The target is a septum formation family protein from Streptomyces, or possibly one domain of it. Its site combines the exposed edge of a β-sheet, a neighboring helix and the loops around them.

Target sequence: MFALFLGAPGTGQAFAAADTDDIEVGDCFNTGAEIKAEAPAPLSVDIVPCEEPHQSEVFAVVTLPGGPYPGETKVIATADEKCRGRELFDYIGADPELPDTMRGYYYYPRPDNWADGDREISCFLADSAGPSTGSVRAATS

The starting minibinder, 85 residues long: QEEDDDEDDEKRKDGRRRKPHRFFDRKELYIFILYMLYLQAEYFLKAVRYMQDNPDKDEEKLRYLKEKAKEYLRKFKKYLKKLKQ

Here is the predicted structure of the unmutated complex.
Amino acid sequence: MFALFLGAPGTGQAFAAADTDDIEVGDCFNTGAEIKAEAPAPLSVDIVPCEEPHQSEVFAVVTLPGGPYPGETKVIATADEKCRGRELFDYIGADPELPDTMRGYYYYPRPDNWADGDREISCFLADSAGPSTGSVRAATS
Amino acid sequence: QEEDDDEDDEKRKDGRRRKPHRFFDRKELYIFILYMLYLQAEYFLKAVRYMQDNPDKDEEKLRYLKEKAKEYLRKFKKYLKKLKQ
């Protein structure tokens, strides 16, 4: 019995579950658990419209070159550099309204992710105080 | 069959779970934004100075450059207040 609840898809489960190497710039997502540094993440995230409550918003994605795994230290150094780049400023603009609890994070490929074909660093913003509604993306052309 | 690939078992048990790595806290994010705003303001202030010294200056373009410089300086000051809070 489908109710006609306008705007009620995604009732706590993924409408578009995506691997963490499949999220794209502009995606908003949830993981079901609080975003905390070094806390285990699920294998996939729930992509939701940014108008819906979401933990995280992706502002940049970097694809690493193929070949042997570069090593975690080098991958992290690359992610630190790329996620602190011009892409963040361009995404949020010159006058963002960010809460004081907003933090920057990224997902990066670990050796086993790499073995499965993952080549992506995904840079995102997440509010440590809880979910957000609305996008922090500046008006774009 | 690939039974000799012990990495398959290890990958499926532990290694597919990603962990978010934090690269900015609030203070670092605001400092980054301040720096980018400063660079934008500096760019437009230099353009204003160059245009003012140009005998062929276009007053409309000069006004535009001045307004952009003021805009970025206002935003810089706004974010500086937020950092102090």

In the starting model, a binder loop leads into a short strand that pairs with target Gly104 and Tyr106, while the binder's second and third helices cover the target from Arg84 to Asp100. All structures and binding outcomes here are computed; none comes from an experiment. Each design is compared with the template, the best sequence so far. Substituted residues are always the binder's, and the partners they touch are the target's.

We begin with Arg18Val, replacing a loop arginine that hydrogen-bonds to Thr20, packs on Tyr107 and forms a salt bridge with Asp118. Our model suggests that this hinders recognition of the target. No reliable pose emerges, plausibly because valine cannot supply those polar side-chain contacts.

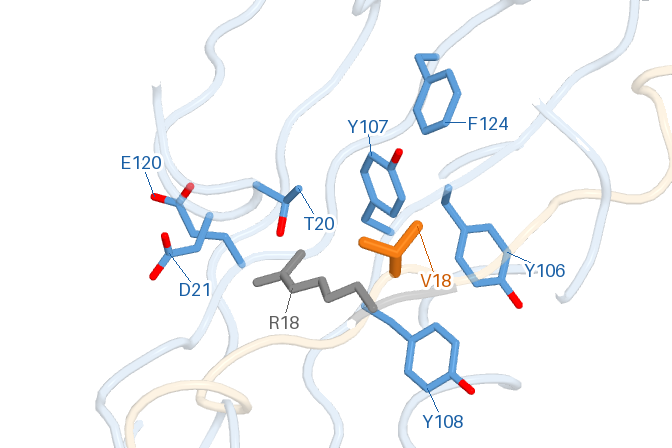
Arg18Val, overlaid on the earlier pose near target Thr20, Asp21 and Tyr107, with the old side chain gray, the new one orange and target residues blue. These views use one predicted model apiece and draw its polar contacts as dashes; the text counts only contacts that most of the models share.

Next come Lys19Arg and Arg26Tyr. Lys19 lies against Glu38 and Ala39, near the like charge of Arg110, and Arg26, in the second helix, pairs with Asp100. With both introduced, predicted affinity falls. The model cannot place the binder confidently; losing the salt bridge may matter, but the two effects cannot be separated.

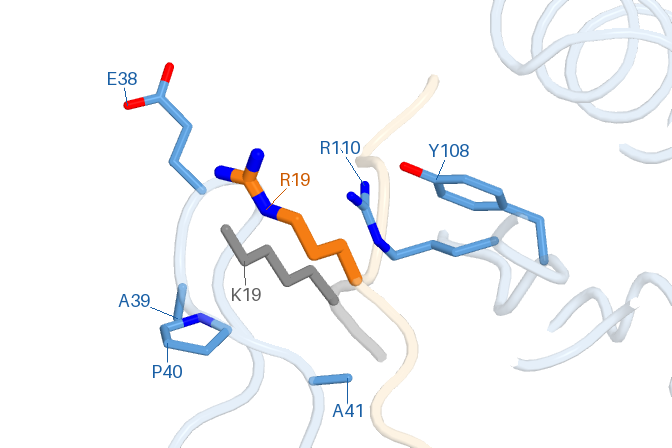
Lys19Arg beside target Glu38, Ala39 and Arg110.

Asp8Glu lengthens a loop residue with no steady target contact. When it enters the template, predicted binding is essentially unchanged. The glutamate finds no partner either, and binder Tyr30 loses its hydrogen bond to Asp100 at no apparent cost.

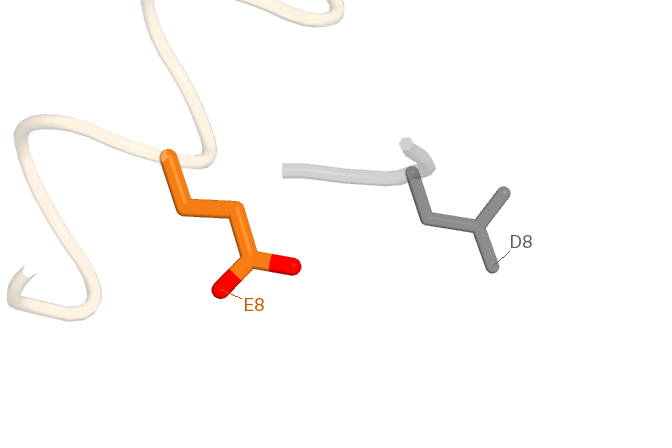
Asp8Glu, with the old binder overlaid on the new pose and no target residue near enough to draw.

Pro20Val and Tyr30Leu replace a loop proline, which packs on Ile35 and Tyr107 and bonds to the Glu38 backbone, and that same tyrosine. For this binder, modelled association is on par with the template. Val20 adds a backbone bond to Ala39, while Leu30 makes no steady contact. Either both changes matter little or they cancel.

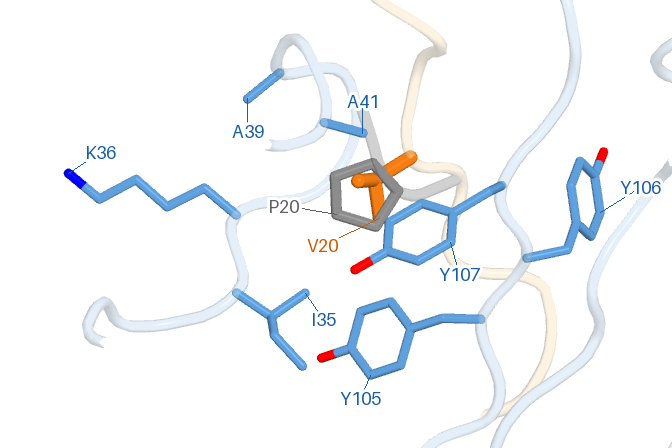
Pro20Val among target Ile35, Ala39, Tyr105 and Tyr107.

Arg16Ile removes a loop salt bridge to Asp116, and Leu29Tyr enlarges a helix residue resting on Leu98 and Met102. Checked in silico, the pair looks like a downgrade. There is no dependable pose to inspect, though lost charge pairing or crowding by the ring could be responsible.

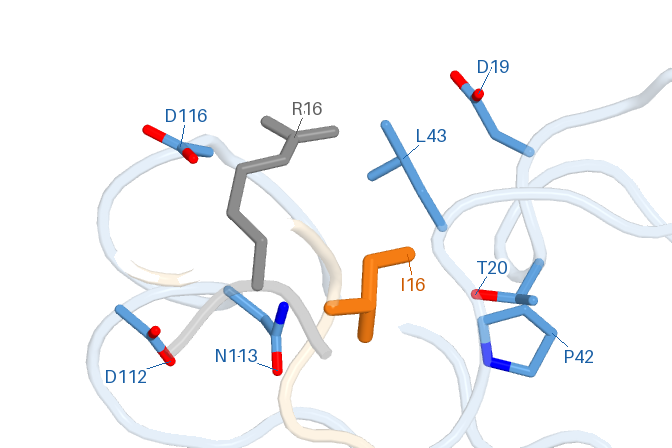
Arg16Ile near target Asp112, Asn113 and Asp116.

The next design combines Lys11Asp, Leu37Thr and Gln40Met. Lys11, in the first helix, has no steady partner, whereas Leu37 and Gln40, in the second, both lean on Phe89. The model suggests that these substitutions impair recognition. The pose becomes uncertain, perhaps because packing around Phe89 is disturbed.

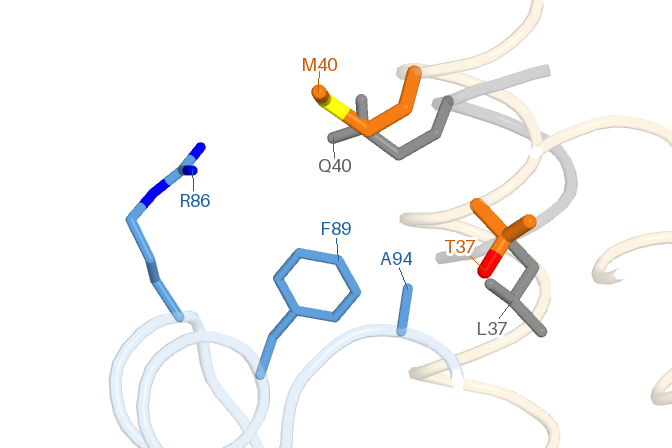
Leu37Thr and Gln40Met near target Arg86, Phe89 and Ala94.

Arg18Val now returns with Leu37Asn, altering both the arginine at Thr20 and Asp118 and the leucine on Phe89. With the two introduced, predicted affinity rises, and this becomes the template. Val18 retains only the packing on Tyr107. Asn37 still touches Phe89, but also reaches Ala94 and hydrogen-bonds to its backbone. Since Arg18Val alone was unfavorable, the asparagine makes the difference, probably because its amide can satisfy an exposed backbone group as leucine cannot.

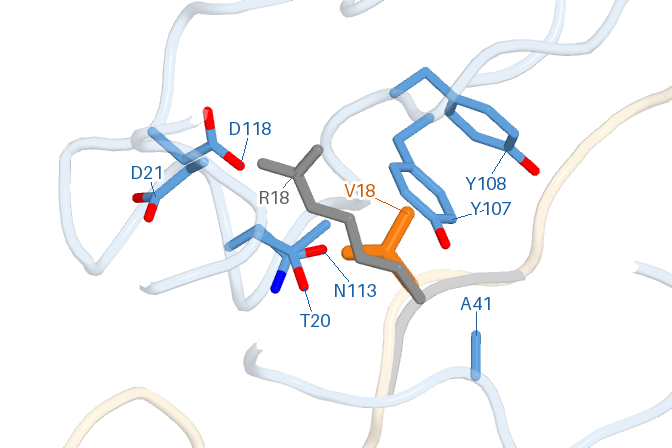
Arg18Val near target Thr20, Tyr107 and Asp118.

Arg17Glu reverses the charge of a loop residue resting on Pro40, and Tyr72Phe removes a hydroxyl from a third-helix residue against Ala94. When both enter the template, predicted binding hardly changes. Each keeps its contact, so neither charge nor hydroxyl seems important for that packing.

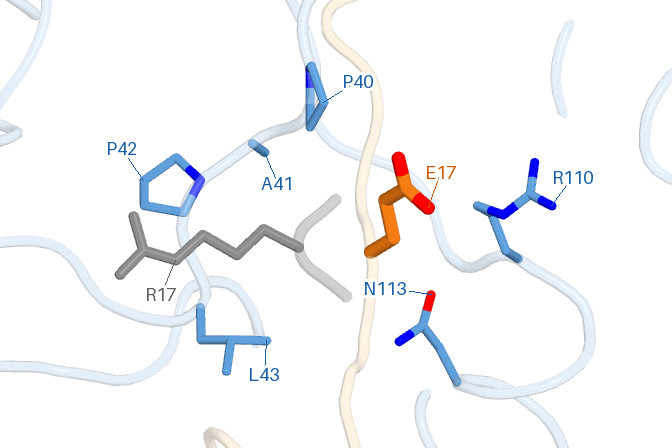
Arg17Glu near target Pro40, Leu43 and Arg110.

Arg26Lys, Glu28Ile and Leu29His all alter the second helix, where the old residues respectively touch Asp100, form a salt bridge with Arg84 and pack on Leu98. Modelled association is strongly disfavored relative to the template. No convincing pose remains. Removing an ion pair while putting a polar ring against a leucine could account for that.

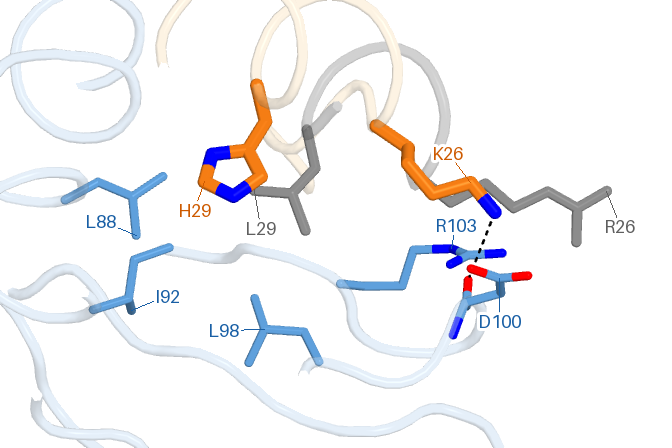
Arg26Lys and Leu29His near target Leu88, Leu98 and Asp100.

Then come Asp8Gly, Val18Arg and Asn37Met. Asp8 grazes Leu43, Val18 sits on Tyr107, and Asn37 holds the Ala94 backbone. In silico, this looks like a large step down, with no settled pose. Methionine cannot reproduce the amide's hydrogen bond, a likely contributor, and restoring the arginine does not rescue the design.

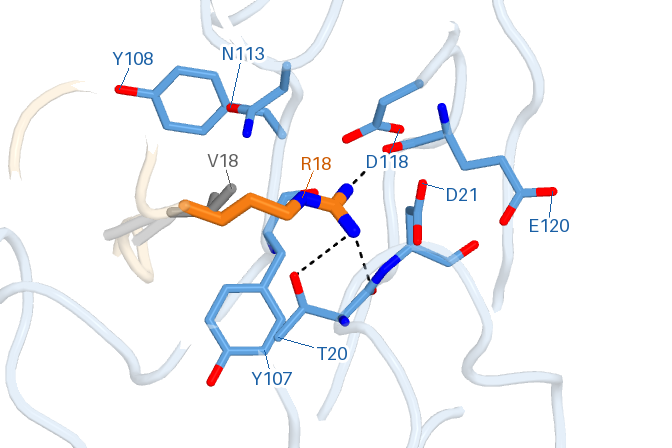
Val18Arg near target Thr20, Tyr107 and Asp118.

Lys19Asn, Phe32Tyr and Asn37Ala change a lysine now only brushing Glu38 and nearby residues, a helix phenylalanine packed on Arg84, Gly85, Leu88 and Phe89, and the Ala94 partner again. Our model suggests that they severely hinder recognition, and it offers no trustworthy pose. The amide is gone once more, and the added hydroxyl may fit poorly against the target helix.

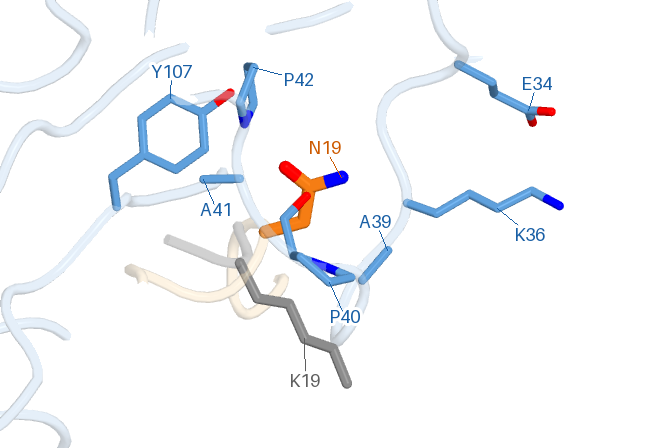
Lys19Asn near target Lys36, Ala39 and Tyr107.

Lys11Leu changes a residue without a steady partner, and Pro20Ala a proline that in this template only skims Lys36, Ala37, Tyr105 and Tyr106. With both introduced, computed affinity rises, and both are carried forward. Leu11 stays off the target, while Ala20 packs on Tyr107 and makes backbone bonds to Glu38 and Ala39. Freeing the amide NH that proline lacks may help, but valine made those bonds without a net gain, so the explanation is incomplete.

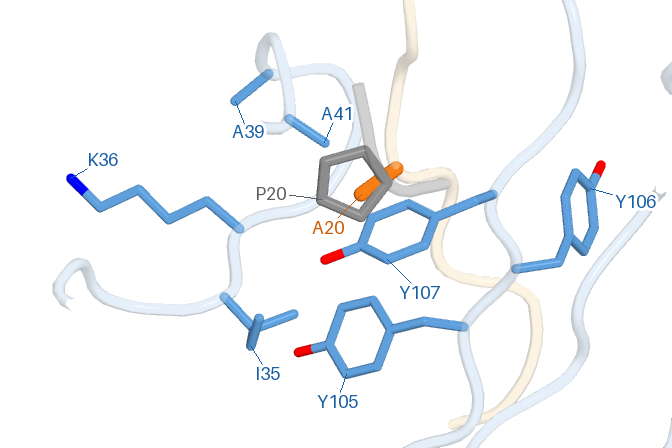
Pro20Ala among target Ala39, Tyr105 and Tyr107.

Ala20Trp, His21Tyr and Met36Ile follow. Ala20 lies on Tyr107, His21 pairs with Tyr106 in the strand, and Met36 rests on Arg86 and Phe89. When they enter the template, predicted binding is greatly weakened. The model finds no secure placement; tryptophan may be too large for the alanine's space, though it is not tested alone.

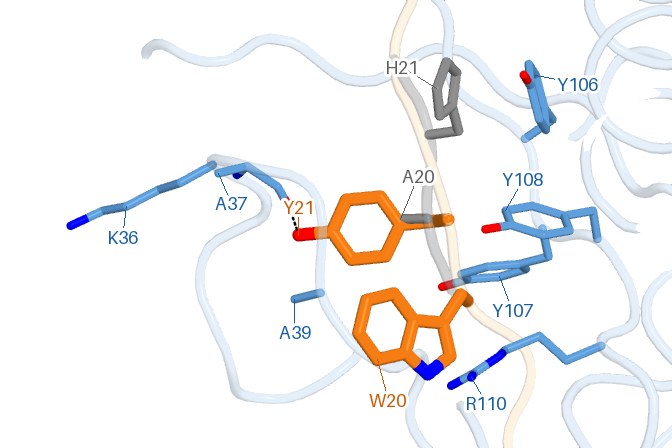
Ala20Trp and His21Tyr near target Ala37, Tyr106, Tyr107 and Tyr108.

The next design carries Arg16Asp, Arg17Tyr and Ile33Leu. In the current model Arg16 touches Pro40 and Arg110, Arg17 touches Leu43 and pairs with Asp116, and Ile33, in the second helix, packs on Ile92 and Pro96. Predicted association is favored over the template, which this design replaces. Tyr17 packs on Leu43 and Asp112, and Leu33 on Phe89 and Pro96. Better packing may outweigh the lost salt bridge and Asp16's proximity to the like-charged Asp112, but no single substitution can be credited.

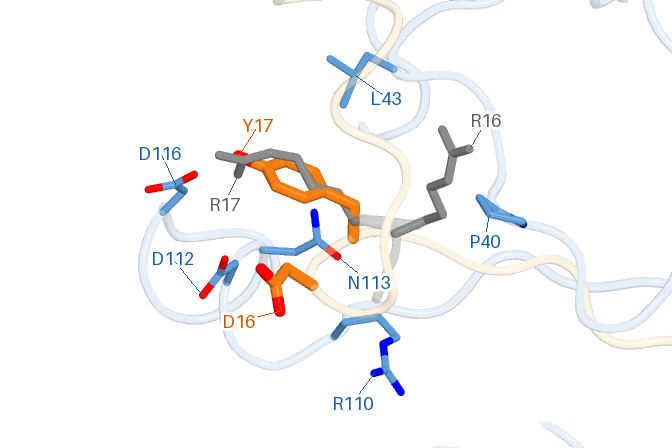
Arg16Asp and Arg17Tyr near target Pro40, Leu43, Asp112 and Asp116.

Phe24Met changes a strand residue that packs on Leu88, Arg103 and Leu125 and bonds to the Gly104 backbone. Checked in silico, it looks like an upgrade, and it joins the template. Met24 keeps the backbone bond and Leu88, trading Arg103 and Leu125 for Arg84. A flexible chain probably fits between the target's strand and helix more comfortably than a rigid ring.

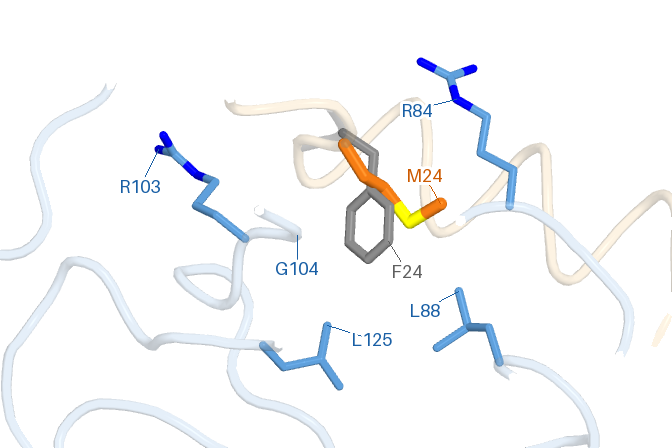
Phe24Met among target Arg84, Leu88, Arg103, Gly104 and Leu125.

His21Gly and Arg26Tyr replace a histidine that hydrogen-bonds to Glu38 and packs on Tyr106 and Tyr108, and the arginine against Asp100. The model suggests that the pair hinders recognition. Tyr26 still touches Asp100, but Gly21 keeps only the backbone bond to Tyr106. Lost side-chain contacts and glycine's poor strand propensity are plausible causes.

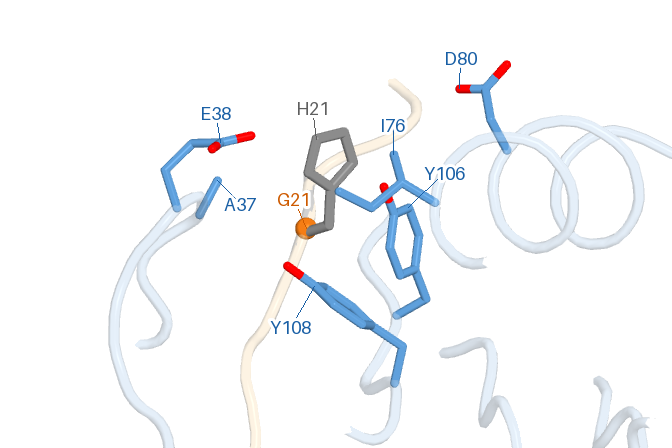
His21Gly near target Glu38, Tyr106 and Tyr108.

His21Gly is also paired with Lys19Arg, at a lysine now packed on Glu38 and Arg110. With these introduced, predicted affinity falls sharply. Arg19 bonds to the backbones of Glu38 and Tyr108 but sits close to the positive Arg110, and Gly21 again retains only its backbone pairing. Repulsion may compound the loss of the histidine.

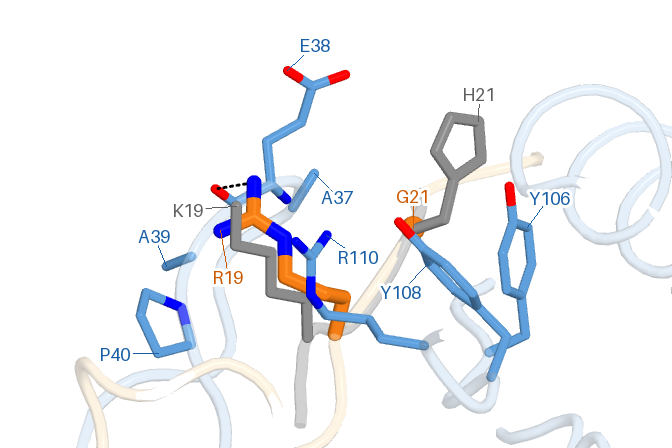
Lys19Arg and His21Gly near target Glu38, Tyr106, Tyr108 and Arg110.

Asp8Glu and Arg22Glu alter a loop residue with no steady contact and a strand arginine lying on Arg103 and Tyr105. When both enter the template, predicted binding stays about the same, so neither is kept. Glu8 remains free, and Glu22 preserves the packing while adding a salt bridge to Arg103. Perhaps that ion pair barely repays the cost of shedding water.

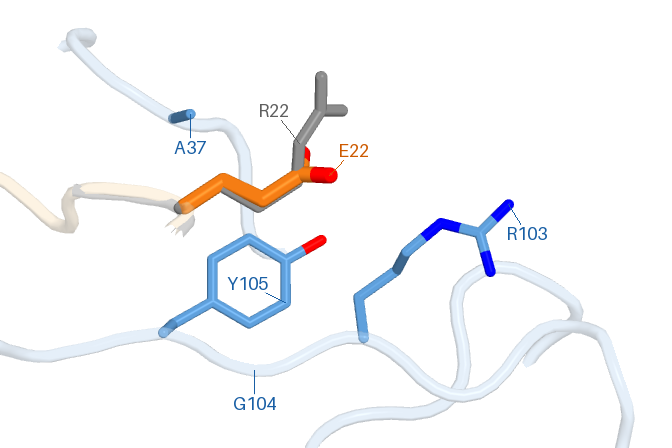
Arg22Glu beside target Arg103 and Tyr105.

The best design overall is the one completed by Phe24Met, which also carries Lys11Leu, Arg16Asp, Arg17Tyr, Arg18Val, Pro20Ala, Ile33Leu and Asn37 in place of leucine. It is predicted to bind far better than the start, with a confidently modelled interface.

Final sequence: QEEDDDEDDELRKDGDYVKAHRFMDRKELYIFLLYMNYLQAEYFLKAVRYMQDNPDKDEEKLRYLKEKAKEYLRKFKKYLKKLKQ

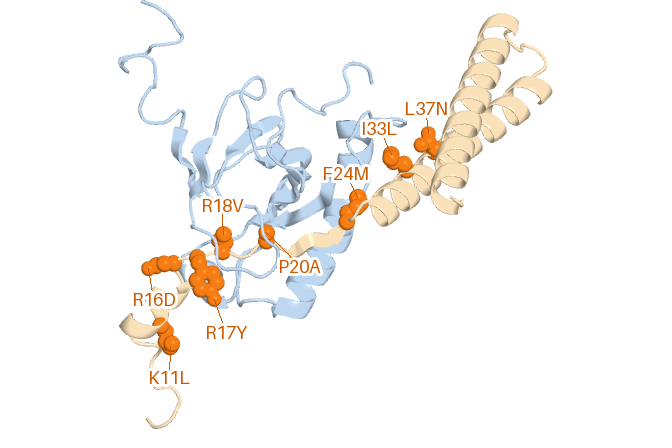
The final complex, with the target pale blue, the binder pale orange and side chains that differ from the start as orange spheres.

The predictions favor a binder that extends the target's sheet at Gly104 and Tyr106 while covering the adjacent helix. In the binder's strand, that means histidine at 21 against target Glu38, Tyr106 and Tyr108, and flexible methionine at 24 against Arg84 and Leu88. Binder Phe23, never varied, sits among target Phe59, Cys83 and Tyr106. The preceding loop does well with tyrosine at 17 and compact residues at 18 and 20 on target Tyr107, although these only helped in combination. The binder's second helix should offer nonpolar side chains at 32, 33 and 36 around target Phe89 and Pro96, and asparagine at 37 for the Ala94 backbone.

On evidence mostly from combined substitutions, the predictions argue against glycine at binder position 21, a bulky ring at 20, arginine at 19 beside target Arg110, polar rings at 29 or 32, and giving up Arg26 or Asn37. Charge at 17 and 22 appears to matter less than packing and backbone hydrogen bonds.